Side-chain edits in a minibinder against a winged helix family transcriptional regulator

Target sequence: MEAPMAEILVLSAHIRIDFALDGVWRGRRFIPLPARTWAILAYLARHPNTVIANDQLLAVGWPGEPHVPDDLGRHIHRIRQAVEPHPHHPQRVLTYRTVGYCLRIPSTQAPFVS

Starting binder sequence: SDEEIEDLKDLYQAAKRKIQTLFKRARKNKKVIKRLKKEFKKLTKEADKRFKNGDTDPKIIKGIIARLLKIKRKLDKLA

The two are predicted to dock like this:
Amino acid sequence: MEAPMAEILVLSAHIRIDFALDGVWRGRRFIPLPARTWAILAYLARHPNTVIANDQLLAVGWPGEPHVPDDLGRHIHRIRQAVEPHPHHPQRVLTYRTVGYCLRIPSTQAPFVS
Amino acid sequence: SDEEIEDLKDLYQAAKRKIQTLFKRARKNKKVIKRLKKEFKKLTKEADKRFKNGDTDPKIIKGIIARLLKIKRKLDKLA
């Protein structure tokens, strides 16, 4: 689906990230994401195929907060519910144990690099 | 086409709901918020009427959506 005046990252025919509306389209159904969850997904999506450290994702989700709860995994779980075909067997939002997370997309669909 | 109109309707409804949520959470710039709410209500009233009556020229609907996305951008700066 091509949205007017909107910025879209296509993950598959049915799953698209919408940067204008801060959420994910699954087919015709729009899944809005809360502000912190969205900030984390948007950062991953603007740096695809790159492992983003846990500290960076926490800084993105909790800007200016020196002591944040360690619930990054809960936000990643929610992101997976939105962007994964099978959230319990993630193919797109990958965990790099002790380091961080990566949004994996095909190289030809990384529009924010060019 | 009928598929393009349904896609635009889905996008319009998603934008409408997102902006409604942002208005509930807005805490600053009460005067600006009041002006944005007035424009939002005008735009949604027109769009709702057009979808109800089948008067859905894609160019006009895209224009309404573009204006709604501008409201969303302004609300993002206030959050």
């Amino acid at each position: 689906m091509e949205a007017p005046m909107a910025e879209i990252l296509v993950l598959s025919a049915h799953i698209r990230i919408d940067f204008a509306l801060d959420g994910v389209w699954r087919g015709r159904r729009f899944i809005p994401l809360p502000a912190r969850t969205w900030a984390i997904l948007a950062y991953l999506a603007r740096h695809p195929n790159t492992v983003i450290a846990n500290d960076q994702l926490l800084a993105v989700g909790w800007p200016g907060e020196p002591h944040v709860p360690d619930d990054l995994g809960r936000h990643i779980h929610r992101i997976r519910q939105a962007v994964e075909p099978h959230p319990h067997h993630p193919q797109r939002v990958l965990t790099y144990r002790t380091v961080g997370y990566c949004l994996r997309i095909p190289s030809t669909q990384a529009p924010f690099v060019s | 086409s009928d598929e393009e109109i349904e896609d635009l309707k889905d996008l319009y409804q998603a934008a409408k709901r997102k902006i409604q949520t942002l208005f509930k959470r807005a805490r600053k710039n009460k005067k600006v918020i009041k002006r944005l709410k007035k424009e939002f209500k005008k735009l949604t009233k027109e769009a709702d009427k057009r979808f109800k009556n089948g008067d859905t020229d894609p160019k006009i609907i895209k224009g309404i959506i573009a204006r709604l996305l501008k409201i969303k951008r302004k609300l993002d700066k206030l959050a």

The target was a winged helix family transcriptional regulator from the Terrabacteria group, possibly a single domain of it. The 79-residue binder met it through helices 1 and 3. The site included the target's strand residues Asp22, Trp25 and Phe30, together with Ala20, Leu21, Arg28 and the N-terminal segment, all in loops. All structures and outcomes here were computational: a model's assessment of the predicted interface, rather than an experiment, decided each comparison. Each step edited the best design so far, the incumbent, and was compared with it.

1. The first step was K18Y/K72S. Binder Lys18, in helix 1, had packed against target Leu21 and Asp22 and formed a salt bridge with Asp22. Lys72, in helix 3, had also paired with Asp22, while touching Ala20 and hydrogen-bonding to its backbone. Computed binding went down sharply, and the starting design stayed. The variant could not be placed reliably. Removing both positive charges beside Asp22 was a plausible cause, although the edits could not be separated.

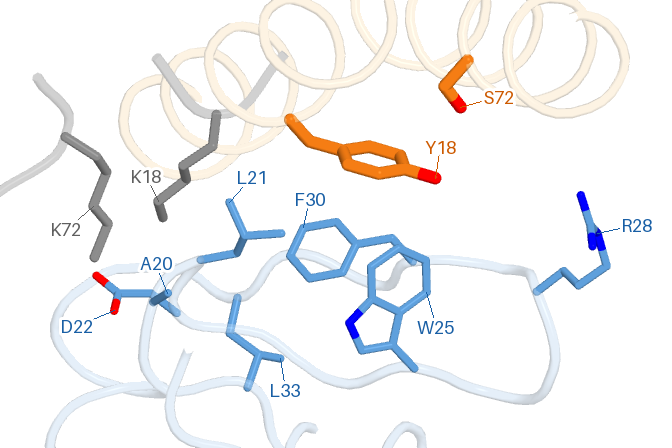
K18Y/K72S near target Ala20, Leu21 and Asp22, with old side chains in gray, new ones in orange and target residues in blue. Dashes in these pictures mark polar contacts in a single prediction; the description keeps to bonds found in a majority of the models.

2. K18G/I65L replaced the same Lys18 along with Ile65, which had grazed target Pro4 from helix 3. The variant was a far poorer predicted binder and was dropped. Its position on the target was uncertain. Glycine cannot form the salt bridge and tends to destabilize helices, but the leucine may also have contributed.

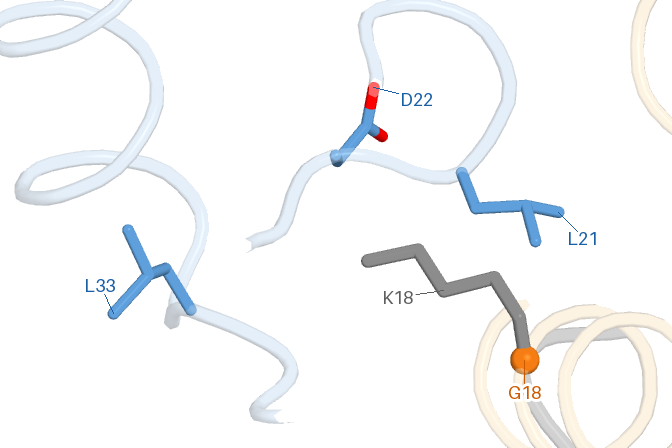
K18G beside target Leu21 and Asp22, with the variant laid onto the earlier design's pose.

3. E6L changed a helix 1 glutamate that had only brushed target Arg28. Predicted affinity was essentially unchanged, so the incumbent stood. Leu6 lay against Arg28, whose long side chain offers some nonpolar surface, but this contact apparently added little.

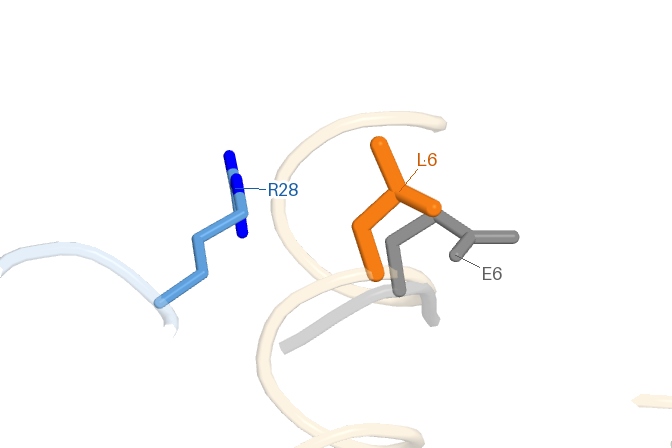
E6L next to target Arg28.

4. R73I replaced an arginine in helix 3 that had no persistent contact with the target. The variant scored far below the incumbent and was discarded. No dependable complex emerged, and the contacts did not explain the loss.

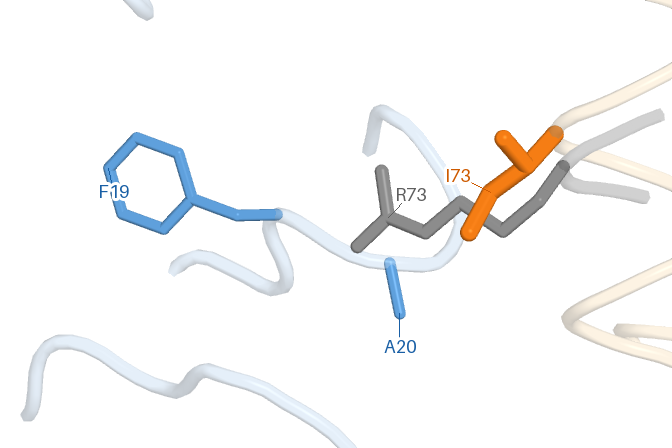
R73I with target Phe19 and Ala20.

5. K18N changed only the binder lysine that lay against target Leu21 and paired with Asp22. Predicted affinity fell steeply, and the edit was rejected. The model found no convincing placement. Asparagine is polar but short and neutral. Since tyrosine and glycine had also accompanied large losses, the position probably needed lysine's reach and positive charge.

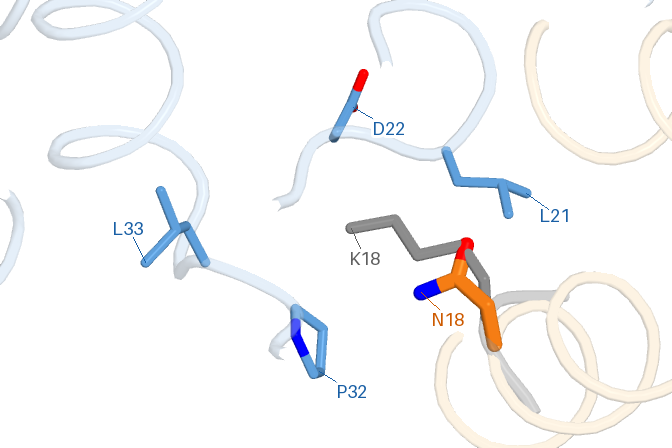
K18N near target Leu21 and Asp22.

6. A15E altered a helix 1 alanine at the edge of target Leu21. The result was a much poorer predicted binder, leaving the starting design in place. With no trustworthy pose, the cause could only be inferred: glutamate may have brought too much bulk and charge against a hydrophobic side chain.

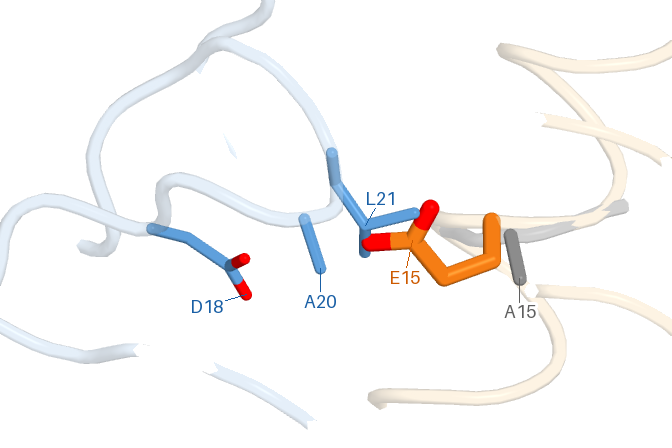
A15E near target Asp18, Ala20 and Leu21, with the variant laid onto the earlier design's pose.

7. E6L/L11Y changed two helix 1 residues: Glu6, which had skimmed target Arg28, and Leu11, which had rested on target Ala3 and Pro4. Computed binding went up greatly, and this variant became the incumbent. Tyr11 hydrogen-bonded to target Asp18 and packed against Asp18, Leu21 and Trp25, while Leu6 hardly reached Arg28. Binder Ala15 settled onto Leu21 and Leu69 onto Ala20, which Lys72 no longer packed against. Because E6L alone had been neutral, the tyrosine was the likelier source of the gain. Its ring could cover hydrophobic surface while its hydroxyl could satisfy a carboxylate.

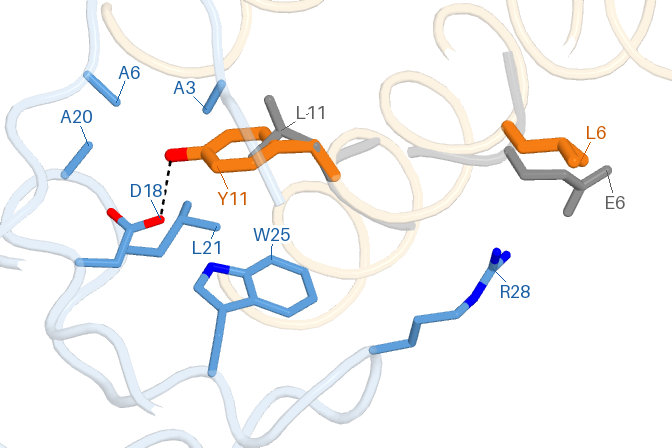
E6L/L11Y with target Asp18, Leu21, Trp25 and Arg28.

8. K41D reversed a charge in helix 2, where the lysine had made no lasting target contact. The variant scored level with the incumbent and was not kept. Asp41 likewise stayed clear of the target, although Tyr11 picked up a contact with target Ala6. The position was probably too remote for its charge to matter.

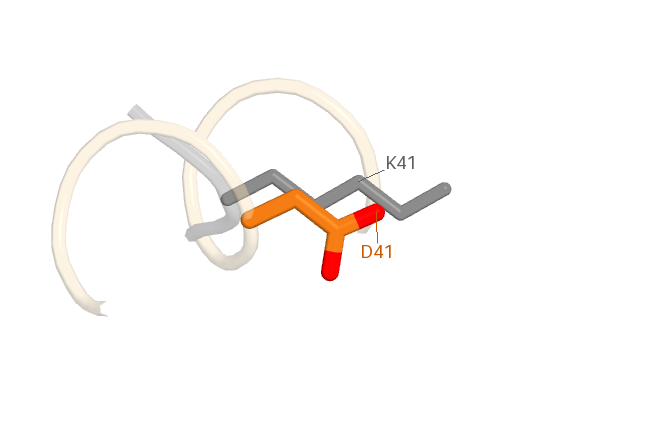
K41D, with no target residue close enough to be drawn.

9. K62R/K72S edited helix 3. Lys62 had lacked a regular partner, whereas Lys72 had hydrogen-bonded to the target's Ala20 backbone, lain against Leu21 and paired with Asp22. Predicted affinity fell a long way, and the incumbent was retained. Neither new residue held a contact. Binder Lys18 took up the Ala20 hydrogen bond and packed on Leu21, but Ala15 and Leu69 both left Leu21. Losing Lys72's interactions seemed the likelier cause, though neither edit was isolated.

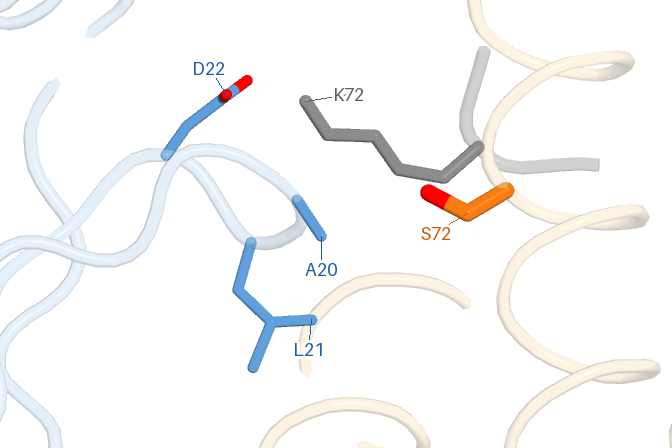
K72S beside target Ala20, Leu21 and Asp22.

10. Y11A removed the ring that had covered target Asp18, Leu21 and Trp25, and with it the hydrogen bond to Asp18. Computed binding went down heavily, so the tyrosine stayed. The variant had no well-defined pose. Alanine presumably left this surface unfilled, supporting a central role for Tyr11.

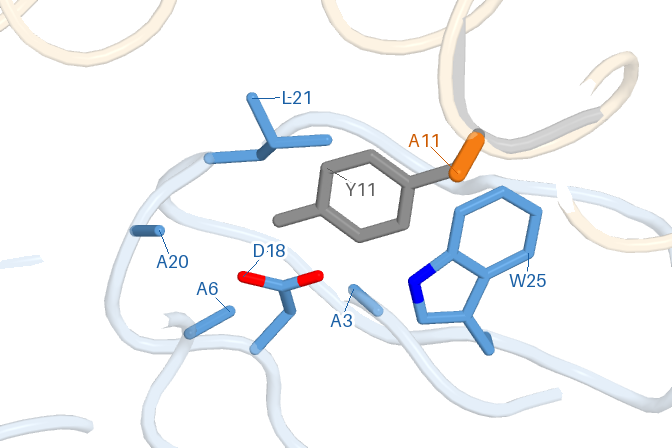
Y11A near target Asp18, Leu21 and Trp25, with the variant laid onto the earlier design's pose.

11. Y11V/A15G replaced that tyrosine together with binder Ala15, which had sat against target Leu21. This variant scored well below the incumbent, a large loss, and was set aside. Its placement was again unresolved. Valine lacks tyrosine's reach and hydroxyl, while glycine removes a methyl group and can loosen a helix. Either edit could have been responsible.

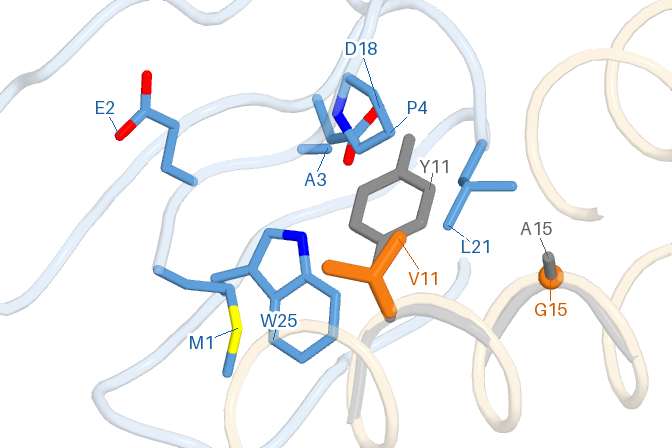
Y11V/A15G near target Asp18, Leu21 and Trp25, with the variant laid onto the earlier design's pose.

12. D76H changed a helix 3 aspartate whose negative charge lay close to that of target Asp22. Predicted affinity fell, and the aspartate was kept. His76 made only glancing contact with Asp22. Binder Lys72 shifted its packing from Leu21 to Ala20, and Ala15 lost Leu21. Any relief of repulsion may have been outweighed by this rearrangement, perhaps because Asp76 had helped orient Lys72 one helical turn away.

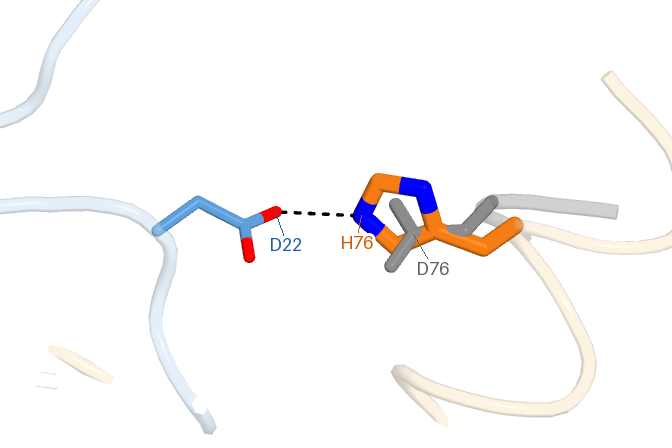
D76H next to target Asp22.

13. D7L/I65F replaced Asp7 in helix 1, which had no stable target contact in the incumbent, and Ile65, which now rested on target Pro4. The pair made a poorer predicted binder and was not carried forward. Leu7 found no partner, Phe65 remained on Pro4, and binder Leu69 lost its packing against Leu21. The larger ring might have displaced helix 3, but the leucine's share was unknown.

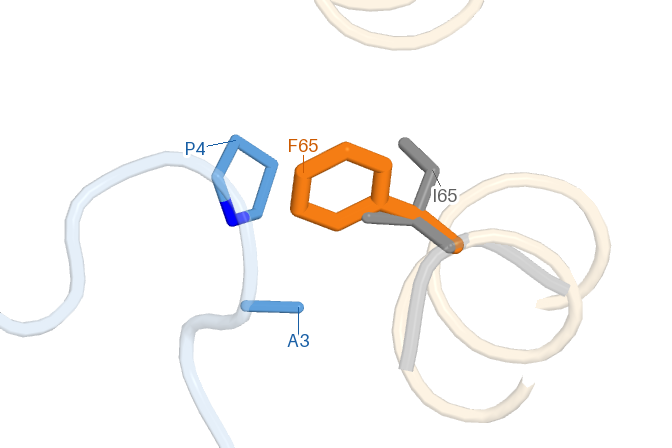
I65F with target Ala3 and Pro4.

14. K72I changed only the helix 3 lysine that engaged the target's Ala20 backbone, Leu21 and Asp22. Computed binding went down, and the incumbent held. Ile72 scarcely touched Ala20 and Leu21, and binder Ala15 and Leu69 both came away from Leu21. Like serine, isoleucine could supply neither the salt bridge nor the reach to the backbone, suggesting that lysine's charged tip helped hold the neighboring packing together.

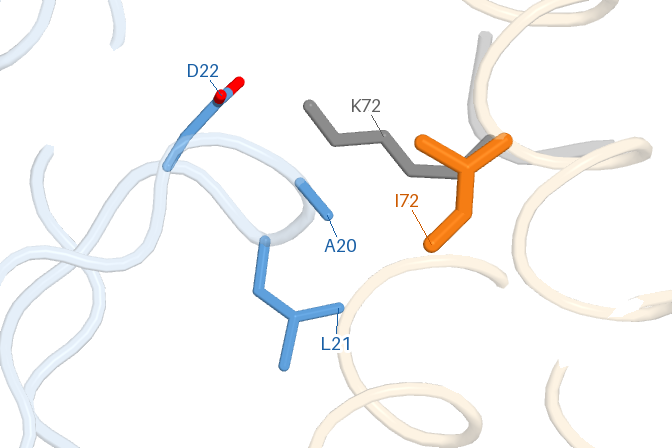
K72I beside target Ala20, Leu21 and Asp22.

15. D7S/A14P altered the unengaged Asp7 and binder Ala14, which had lain against target Trp25 and Phe30. Predicted affinity barely moved, and the incumbent remained. Ser7 had no steady partner, while Pro14 kept the aromatic contacts. Binder Leu6 gained Trp25, but Leu69 and Lys72 lost their packing on Leu21. A compact nonpolar residue appeared sufficient at position 14, although proline usually strains a helix and offered no evident advantage.

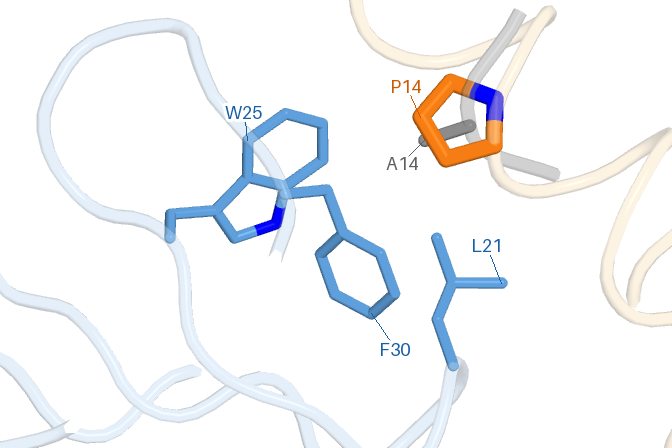
A14P with target Leu21, Trp25 and Phe30.

16. D10A removed a helix 1 aspartate that had formed a salt bridge with target Arg28. The variant scored above the incumbent and replaced it. Ala10 packed against Trp25 and Arg28. Binder Glu3 now engaged Arg28 through a salt bridge and a backbone hydrogen bond, and Lys72 regained its packing on Ala20. A small, helix-favoring residue probably suited the tryptophan surface better than a carboxylate, while the arginine could pair elsewhere.

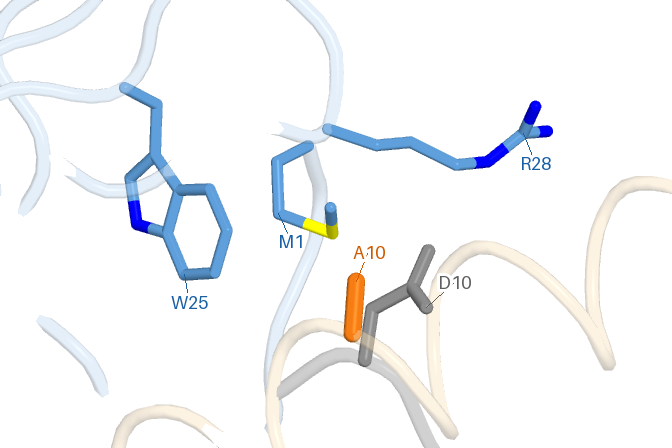
D10A with target Met1, Trp25 and Arg28.

The best design carried E6L/D10A/L11Y and was a far better predicted binder than the start, with a confidently modelled interface.

Final binder sequence: SDEEILDLKAYYQAAKRKIQTLFKRARKNKKVIKRLKKEFKKLTKEADKRFKNGDTDPKIIKGIIARLLKIKRKLDKLA

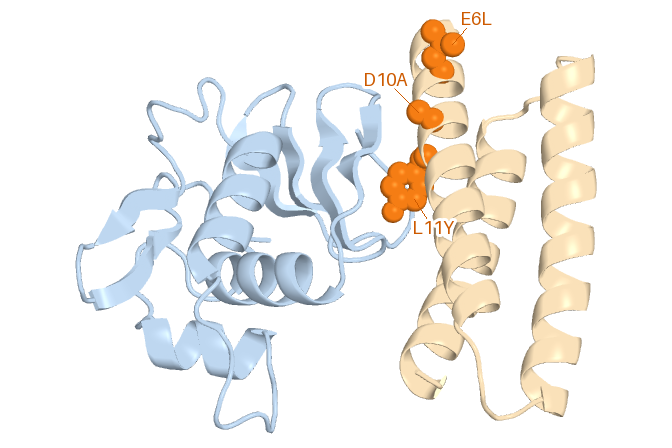
The whole final complex, with the target in pale blue, the binder in pale orange and side chains that differ from the start as orange spheres.

The predictions favored a tyrosine at binder position 11, covering target Leu21 and Trp25 and hydrogen-bonding to Asp18, with small nonpolar residues at positions 10, 14 and 15 against Trp25, Phe30 and Leu21. They favored lysines at binder positions 18 and 72 to pair with target Asp22, with Lys72 also reaching the Ala20 backbone. Binder Leu69 packed on Ala20 and Leu21, while Glu3 and Asp7 paired with target Arg28 in the final model. The computed results argued against shrinking binder position 11, putting glutamate at 15, or giving up the charge at 18 or 72. They also favored keeping Arg73 and Asp76, although neither showed an attractive contact with the target.